Single substitutions in a minibinder against an HxlR family regulator

The target was a DNA-binding HxlR family transcriptional regulator from Crossiella.

Target sequence: MDQITPYCPQFQDAMEVLGRRWTGAIVRAMLAGRTRFSELTETIPDLTDRLLSIRLKELESEGIVTRHVEPTRPVRIEYRLTDKGRELADVVILLGDWAHRHAPPEVQAQYAAMKAAQAASEAAARSAESATAAPVNQT

Starting binder sequence: SERKREIRNLAKDYFFYALAYALEYDKDSEEDREKARELFSDVIEYVFSQLGLDDEELKEKIREAMFNFKLTGDDEYFFLVEKYKDVLVGMVN

Modelled complex:
Amino acid sequence: MDQITPYCPQFQDAMEVLGRRWTGAIVRAMLAGRTRFSELTETIPDLTDRLLSIRLKELESEGIVTRHVEPTRPVRIEYRLTDKGRELADVVILLGDWAHRHAPPEVQAQYAAMKAAQAASEAAARSAESATAAPVNQT
Amino acid sequence: SERKREIRNLAKDYFFYALAYALEYDKDSEEDREKARELFSDVIEYVFSQLGLDDEELKEKIREAMFNFKLTGDDEYFFLVEKYKDVLVGMVN
Repeated sequence: MDQITPYCPQFQDAMEVLGRRWTGAIVRAMLAGRTRFSELTETIPDLTDRLLSIRLKELESEGIVTRHVEPTRPVRIEYRLTDKGRELADVVILLGDWAHRHAPPEVQAQYAAMKAAQAASEAAARSAESATAAPVNQT
Repeated sequence: SERKREIRNLAKDYFFYALAYALEYDKDSEEDREKARELFSDVIEYVFSQLGLDDEELKEKIREAMFNFKLTGDDEYFFLVEKYKDVLVGMVN
């Protein structure tokens, strides 16, 4: 097990990017499959169009996000996590788990209910897939 | 309505993409200013064509707001693009 040094400039640089308002939520929404500007503002409460524009530019400059522009008419525009950005998945998941464990009890109950409903929906989809052979949760 | 939501999302996706992309161009370069004008025109024409609208005055207002945002970085022009987007959505019902 590596010993934690008292100060790490690289850790501080990462926190100065990821610790900006809404950045973690944006990355989390993108890990969940959101790729369009409008999807991100719909998903994240109180995220303004202007602030999202700023955060996406910052994330792109850090190599965490990239713009996919298909050179067709009509132009198709998506924001996607890069490989570097996808490596944040475990960080986002662990931070979310830590935050949940310290949330008020009613929030914890709501989260548990949401997870149970999701698991039931996925189990129902697997039963239907056995009859039709359709994949579940492709991203 | 769902159509209004879809129209709003279309305009958001394209207008704010154009604004973000144009900020990467050098505002002091004539070549880059021309690239931004072409991008803004292409995006505006596409969105209006998808809505079946041909309001040249509104197109020009949106293009001017986008270009002024590129030149100055002043948020008043970003909010003007938002305002014209809302006007555009209102025109479709």

All structures and binding outcomes here came from computation, and none was measured.

1. What F78L produced was weaker predicted binding, so the starting design remained the baseline. F78, in binder helix 4, had rested against target residues D49, R50 and S53. With leucine there, the model could not place the binder reliably, leaving no new contacts to compare. Leucine is still hydrophobic, but it probably could not cover that patch as a broad, flat ring did.

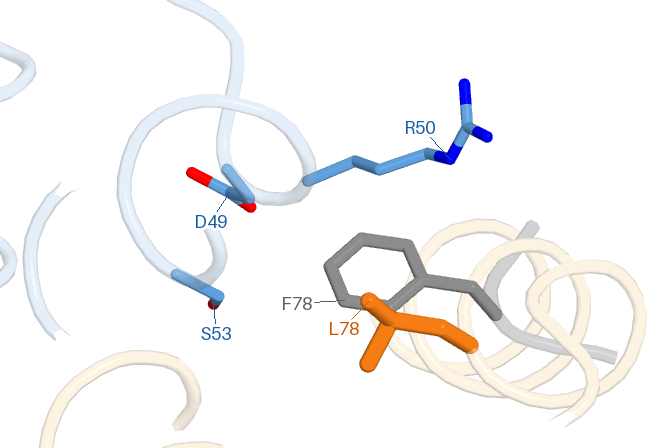
F78L, with the old side chain in gray, the new one in orange, and target residues D49, R50 and S53 in blue. In every panel, a dashed line is a polar contact in that particular model; a bond that most other predictions lack is treated as absent in the text.

2. With F16V, the modelled complex seemed more loosely bound, and the substitution was dropped. F16, in binder helix 1, had packed against the target's F37 and D49, whereas the valine variant had no dependable binding pose. A short, branched side chain would likely fall short of F37, and valine is also less comfortable in a helix.

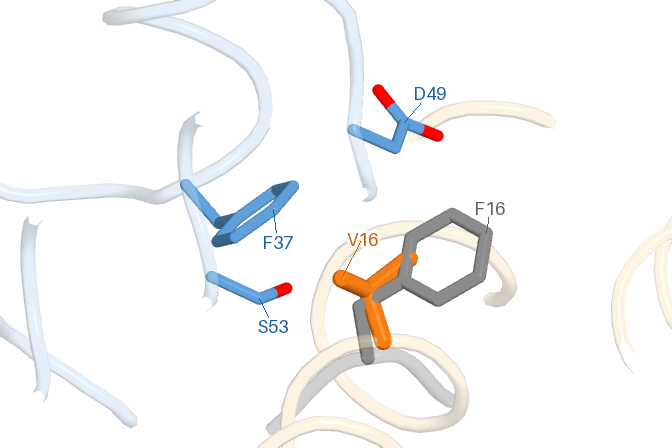
F16V, shown with target residues F37, D49 and S53.

3. The model said F16Y weakened the interface, so F16 stayed. Tyrosine kept the ring that had met target F37 and D49 and added only a hydroxyl, yet the binder's placement again became uncertain. Taken with valine, this suggested a closely fitted site with little tolerance for either a smaller side chain or a longer one with a polar tip.

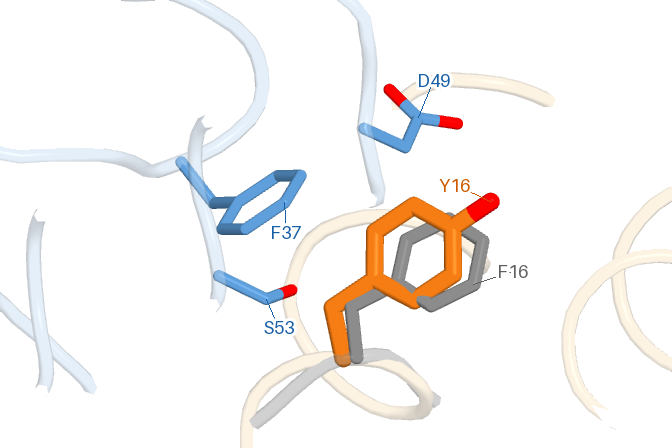
F16Y laid onto the earlier design's pose, with target residues F37, D49 and S53.

4. L23E produced much tighter predicted binding and became part of the baseline. The leucine in binder helix 1 had only grazed target K57. Glutamate lay against that lysine and formed a salt bridge with it, and the backbone of binder A20 also gained a hydrogen bond to target R67. The likely benefit was giving a positive charge on the target a complementary partner where there had been only hydrocarbon.

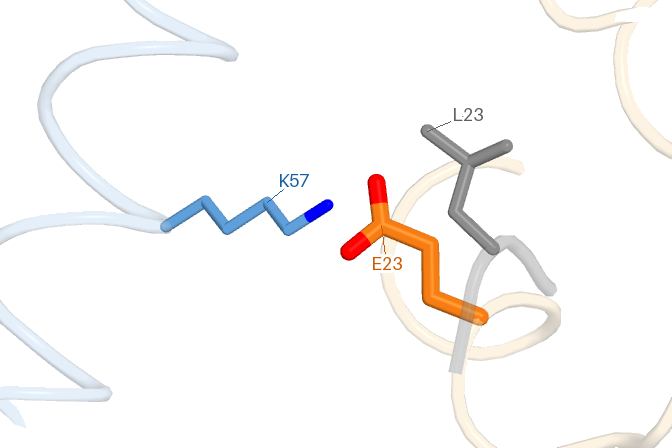
L23E, shown with target residue K57.

5. With K27P, the predicted complex looked looser than the L23E baseline, and lysine was retained. Neither residue made a lasting target contact from this binder loop, but the hydrogen bond between the binder's A20 backbone and target R67 disappeared. Proline restricts backbone geometry, so it may have acted indirectly by shifting the nearby end of helix 1.

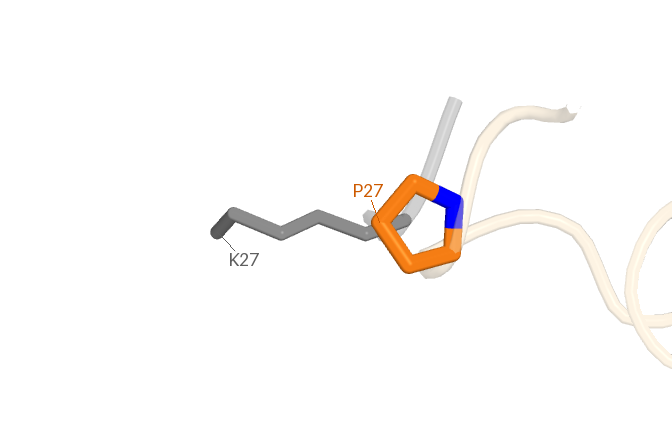
K27P, with no target residue near enough to be drawn.

6. According to the model, Y14W strengthened the interface, and it was carried forward alongside L23E. In binder helix 1, both side chains packed against target V75 and I77 and hydrogen-bonded to the V75 backbone. The larger indole may have covered those hydrophobic residues more fully, but the unchanged contacts did not themselves explain the gain.

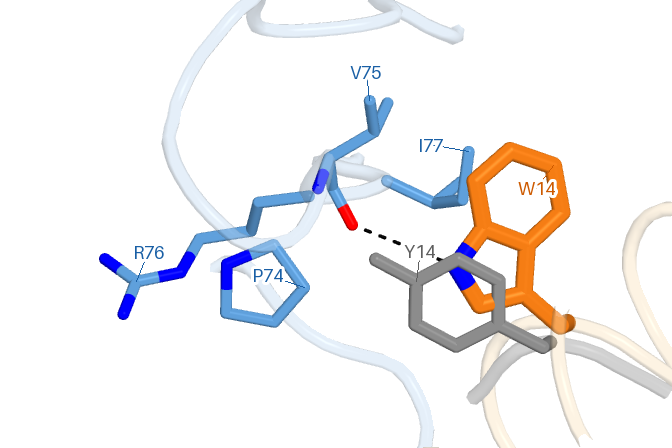
Y14W, shown with target residues P74, V75, R76 and I77.

7. What A20E gave was far weaker predicted binding, so it was set aside. In the baseline, this helix 1 alanine lightly brushed target R67 and Y79. Glutamate made a hydrogen bond to target S53 but no salt bridge to the basic residues nearby. Plausibly, that hydrogen bond could not repay the cost of stripping water from a carboxylate inside the interface.

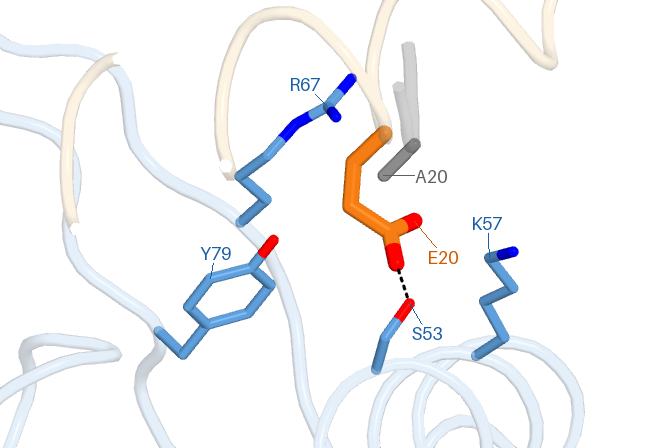
A20E, shown with target residues S53, K57, R67 and Y79.

8. With F78W, the modelled complex seemed about as tightly bound as before, and the baseline kept F78. Tryptophan covered the same target residues, D49, R50 and S53. Elsewhere, binder D13 gained contact with target R36, and binder Y17 reached target E78 and hydrogen-bonded to the target's T35 backbone, while binder E82 lost its packing against D49. These shifts brought no net advantage. Set beside F78L, the result suggested that this position needed an aromatic face, with either ring sufficient.

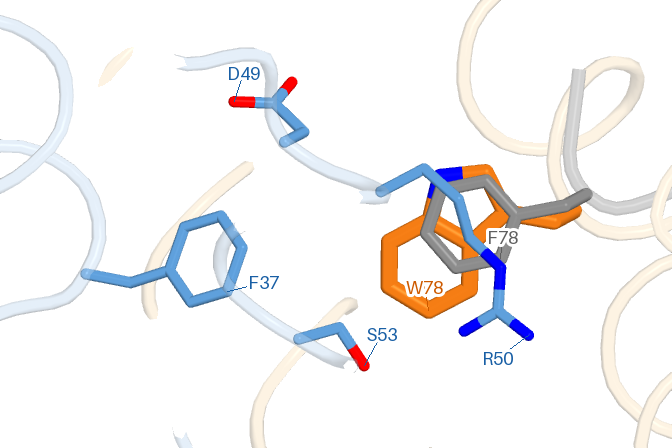
F78W, shown with target residues F37, D49, R50 and S53.

9. The model indicated that Y21W weakened the interface, and it was not kept. The tyrosine in binder helix 1 made only marginal contact with target R67 in the baseline, while tryptophan packed against both R67 and V69. The added contact did not account for the loss, although a bulky ring might have hindered solvation of the arginine without offering it a countercharge.

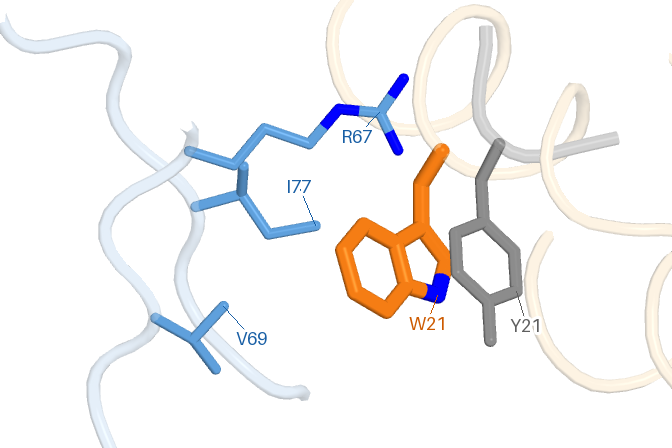
Y21W, shown with target residues R67, V69 and I77.

10. W14G produced a large drop in predicted binding, so W14 stayed. Glycine removed the side chain that had covered target V75 and I77 and hydrogen-bonded to the V75 backbone, and no trustworthy pose emerged. Lost packing was a likely cause, perhaps compounded by glycine's tendency to destabilize a helix.

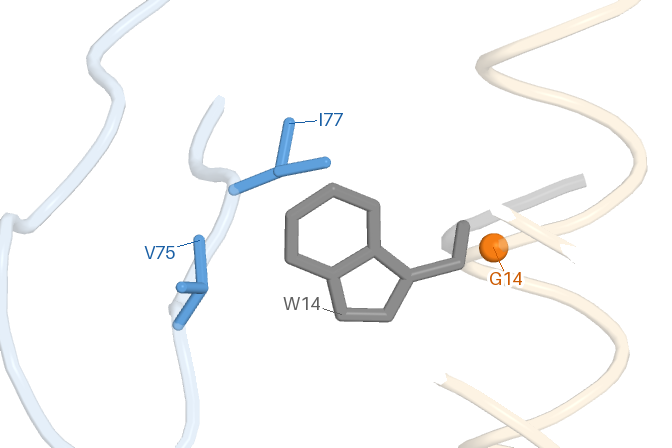
W14G, shown with target residues V75 and I77.

11. With N9T, the computed complex appeared much more loosely bound, and the variant was discarded. N9, in binder helix 1, had touched target S38 and hydrogen-bonded to target E42. Threonine preserved the S38 contact but lost the hydrogen bond. Its hydroxyl sits closer to the backbone than asparagine's amide does, so it probably lacked the reach.

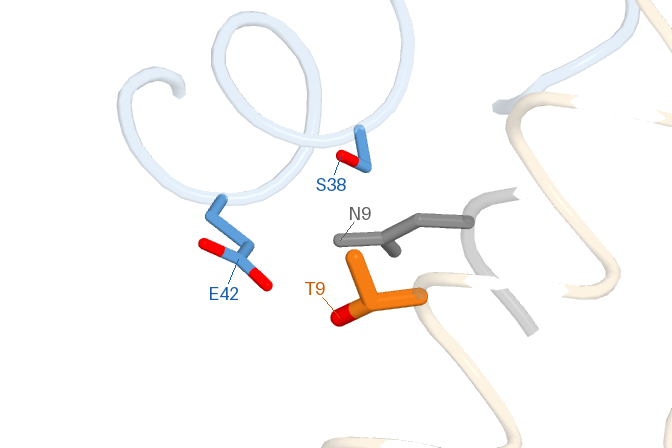
N9T, shown with target residues S38 and E42.

12. The model said E23W greatly weakened the interface, and glutamate was retained. E23 had supplied both packing and a salt bridge at target K57, whereas the tryptophan variant could not be positioned with confidence. An aromatic ring can interact favorably with lysine, but here it was apparently no replacement for a negative charge.

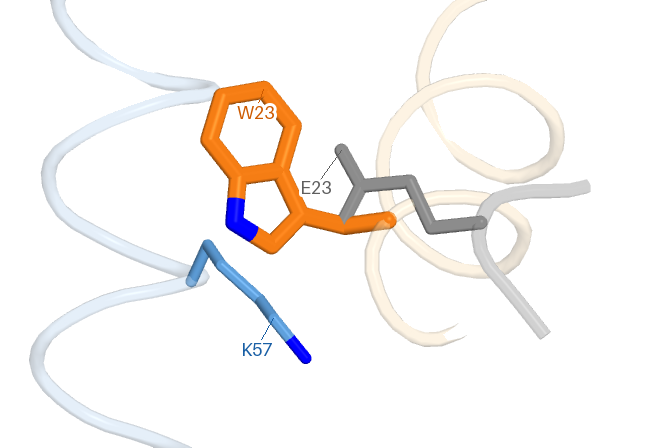
E23W, shown with target residue K57.

13. What E23P produced was much weaker predicted binding, leaving the baseline unchanged. Proline gave up the salt bridge to target K57 and held no consistent target contact. Binder Y21 gained packing against target R67, but binder K70 came close to K57, bringing like charges together. Proline may also have distorted helix 1, though the simplest reading across leucine, tryptophan and proline was that the acid mattered.

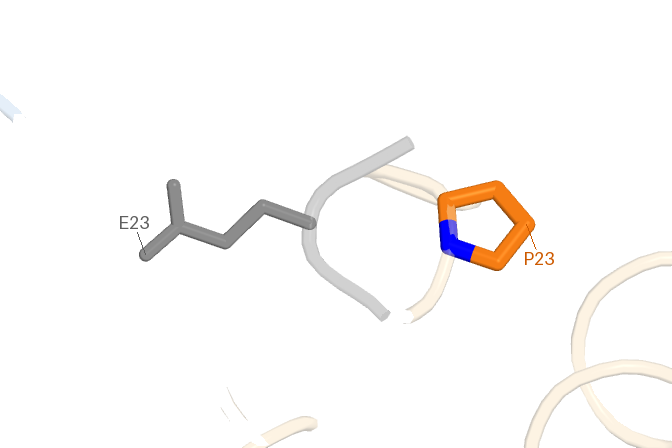
E23P, with the old binder laid onto the new pose and no target residue near enough to be drawn.

14. With Y21E, the modelled complex seemed more tightly bound, and the baseline became Y14W/Y21E/L23E. The tyrosine's glancing contact with target R67 gave way to a salt bridge. Since tryptophan had added packing here and fared worse, the arginine appeared to be better served by an opposite charge than by more surface.

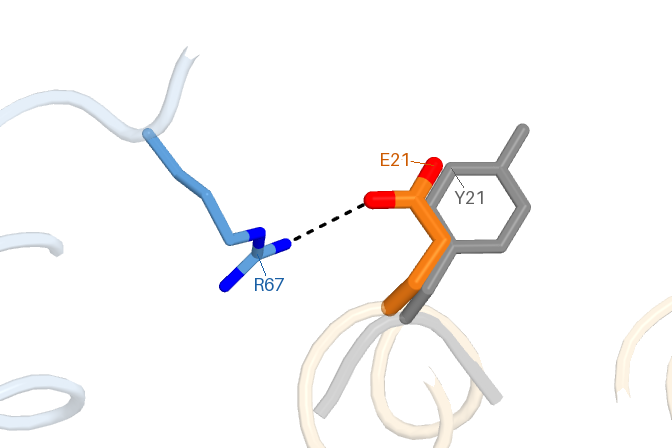
Y21E, shown with target residue R67.

15. In the model, L51G sharply weakened the interface, so it was dropped. Neither residue at this helix 2 position engaged the target steadily, yet contacts changed elsewhere. Binder K12, F69 and F78 lost packing against target D49, R50 and S53, respectively. Meanwhile, binder E6 gained a salt bridge to target R36, and binder W14 and Y46 met target P74. The leucine probably supported the fold that held the binding helices in register.

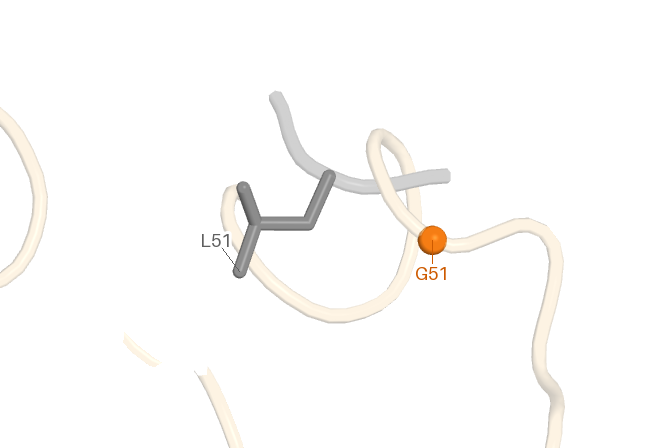
L51G, with no target residue close enough to be shown.

16. W14Y left predicted binding essentially unaltered, and W14 remained. In this baseline, tryptophan packed against target V75 and I77 without its earlier hydrogen bond. Tyrosine restored that bond to the V75 backbone but packed only against I77. Binder D13 gained a hydrogen bond to the target's F37 backbone and binder Y46 met target P74, while binder K12 lost contact with F37. Tryptophan's earlier advantage therefore seemed to depend on the surrounding sequence.

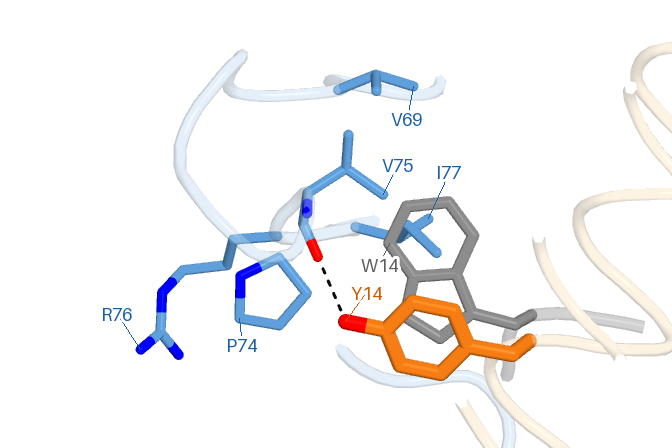
W14Y, shown with target residues V69, P74, V75, R76 and I77.

17. With E82S, the predicted complex looked about as tightly bound as the baseline, and the substitution was not adopted. E82, in binder helix 4, had packed against target D49 despite their shared negative charge. Serine removed that charge but scarcely reached D49, so relief from repulsion may have been offset by lost packing.

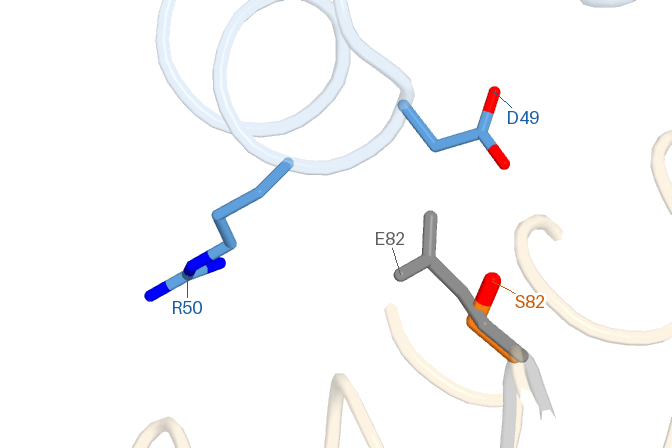
E82S, shown with target residues D49 and R50.

18. The model said A20L left the interface about as strong as before, so alanine stayed. Where alanine had only skimmed target R67 and Y79, leucine packed against target S53, L56 and Y79, and its backbone hydrogen-bonded to R67. The contacts did not reveal why this brought no gain. Still, the tolerance for leucine suggested that A20E had suffered from its charge more than its size.

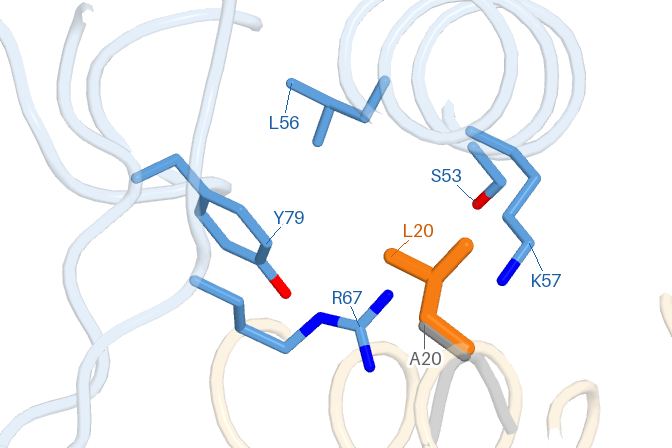
A20L, shown with target residues S53, L56, K57, R67 and Y79.

19. What E82H produced was weaker predicted binding, and E82 was kept. Histidine replaced the like-charge packing against target D49 with a hydrogen bond. Binder W14 also regained its hydrogen bond to the target's V75 backbone, and binder Y46 touched V75. These changes looked favorable and did not explain the result, but, as with serine, removing an apparent charge clash was not enough to help.

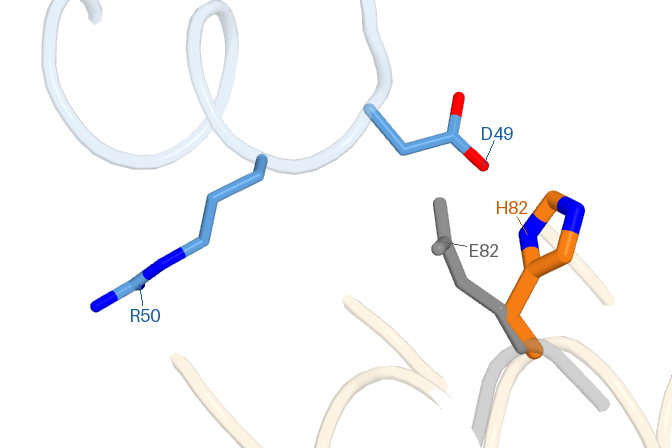
E82H, shown with target residues D49 and R50.

The best design overall was variant 14, carrying Y14W/Y21E/L23E. Its predicted binding was far better than that of the starting design, and its interface was modelled with confidence.

Final binder sequence: SERKREIRNLAKDWFFYALAEAEEYDKDSEEDREKARELFSDVIEYVFSQLGLDDEELKEKIREAMFNFKLTGDDEYFFLVEKYKDVLVGMVN

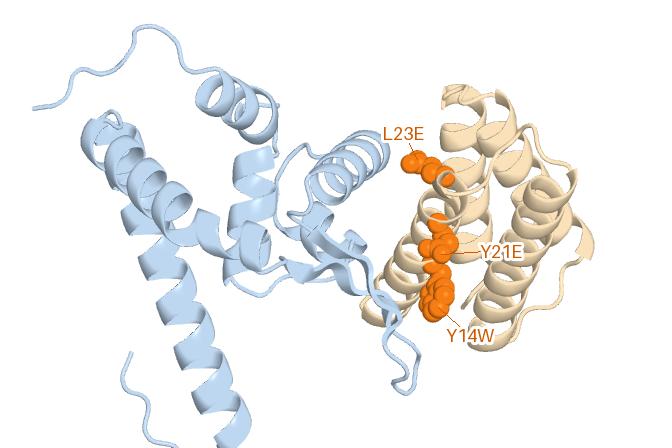
The whole final complex, with the target in pale blue, the binder in pale orange and the Y14W/Y21E/L23E side chains as orange spheres.

Taken together, the predictions favored a binder whose helix 1 carried most of the interface. Acids at binder positions 21 and 23 paired with target R67 and K57, with E23 giving the larger gain. Aromatics held the middle of the helix: tryptophan or tyrosine at 14 beside target V75 and I77, and phenylalanine at 16 against target F37 and D49. Position 9 favored asparagine, whose amide reached target E42, while position 20 accepted nonpolar alanine or leucine. On helix 4, position 78 favored phenylalanine or tryptophan over target D49, R50 and S53.

Other binder residues made contacts but were never varied, so their preferences remained untested. R5, K12 and D75 formed salt bridges with target E42, D49 and R50, respectively, and D13 hydrogen-bonded to target S38. Binder Y17 lay across target R67, V69 and I77, and binder F69 against target R50.

On the binder, the predictions disfavored small or aliphatic replacements for the aromatics at 14, 16 and 78, a hydroxyl on the ring at 16, threonine at 9, glutamate at 20, tryptophan at 21 and loss of the acid at 23. Neither replacement for E82 helped, despite its proximity to target D49. Away from the interface, they favored keeping leucine over glycine at 51 and keeping proline out of the loop at 27.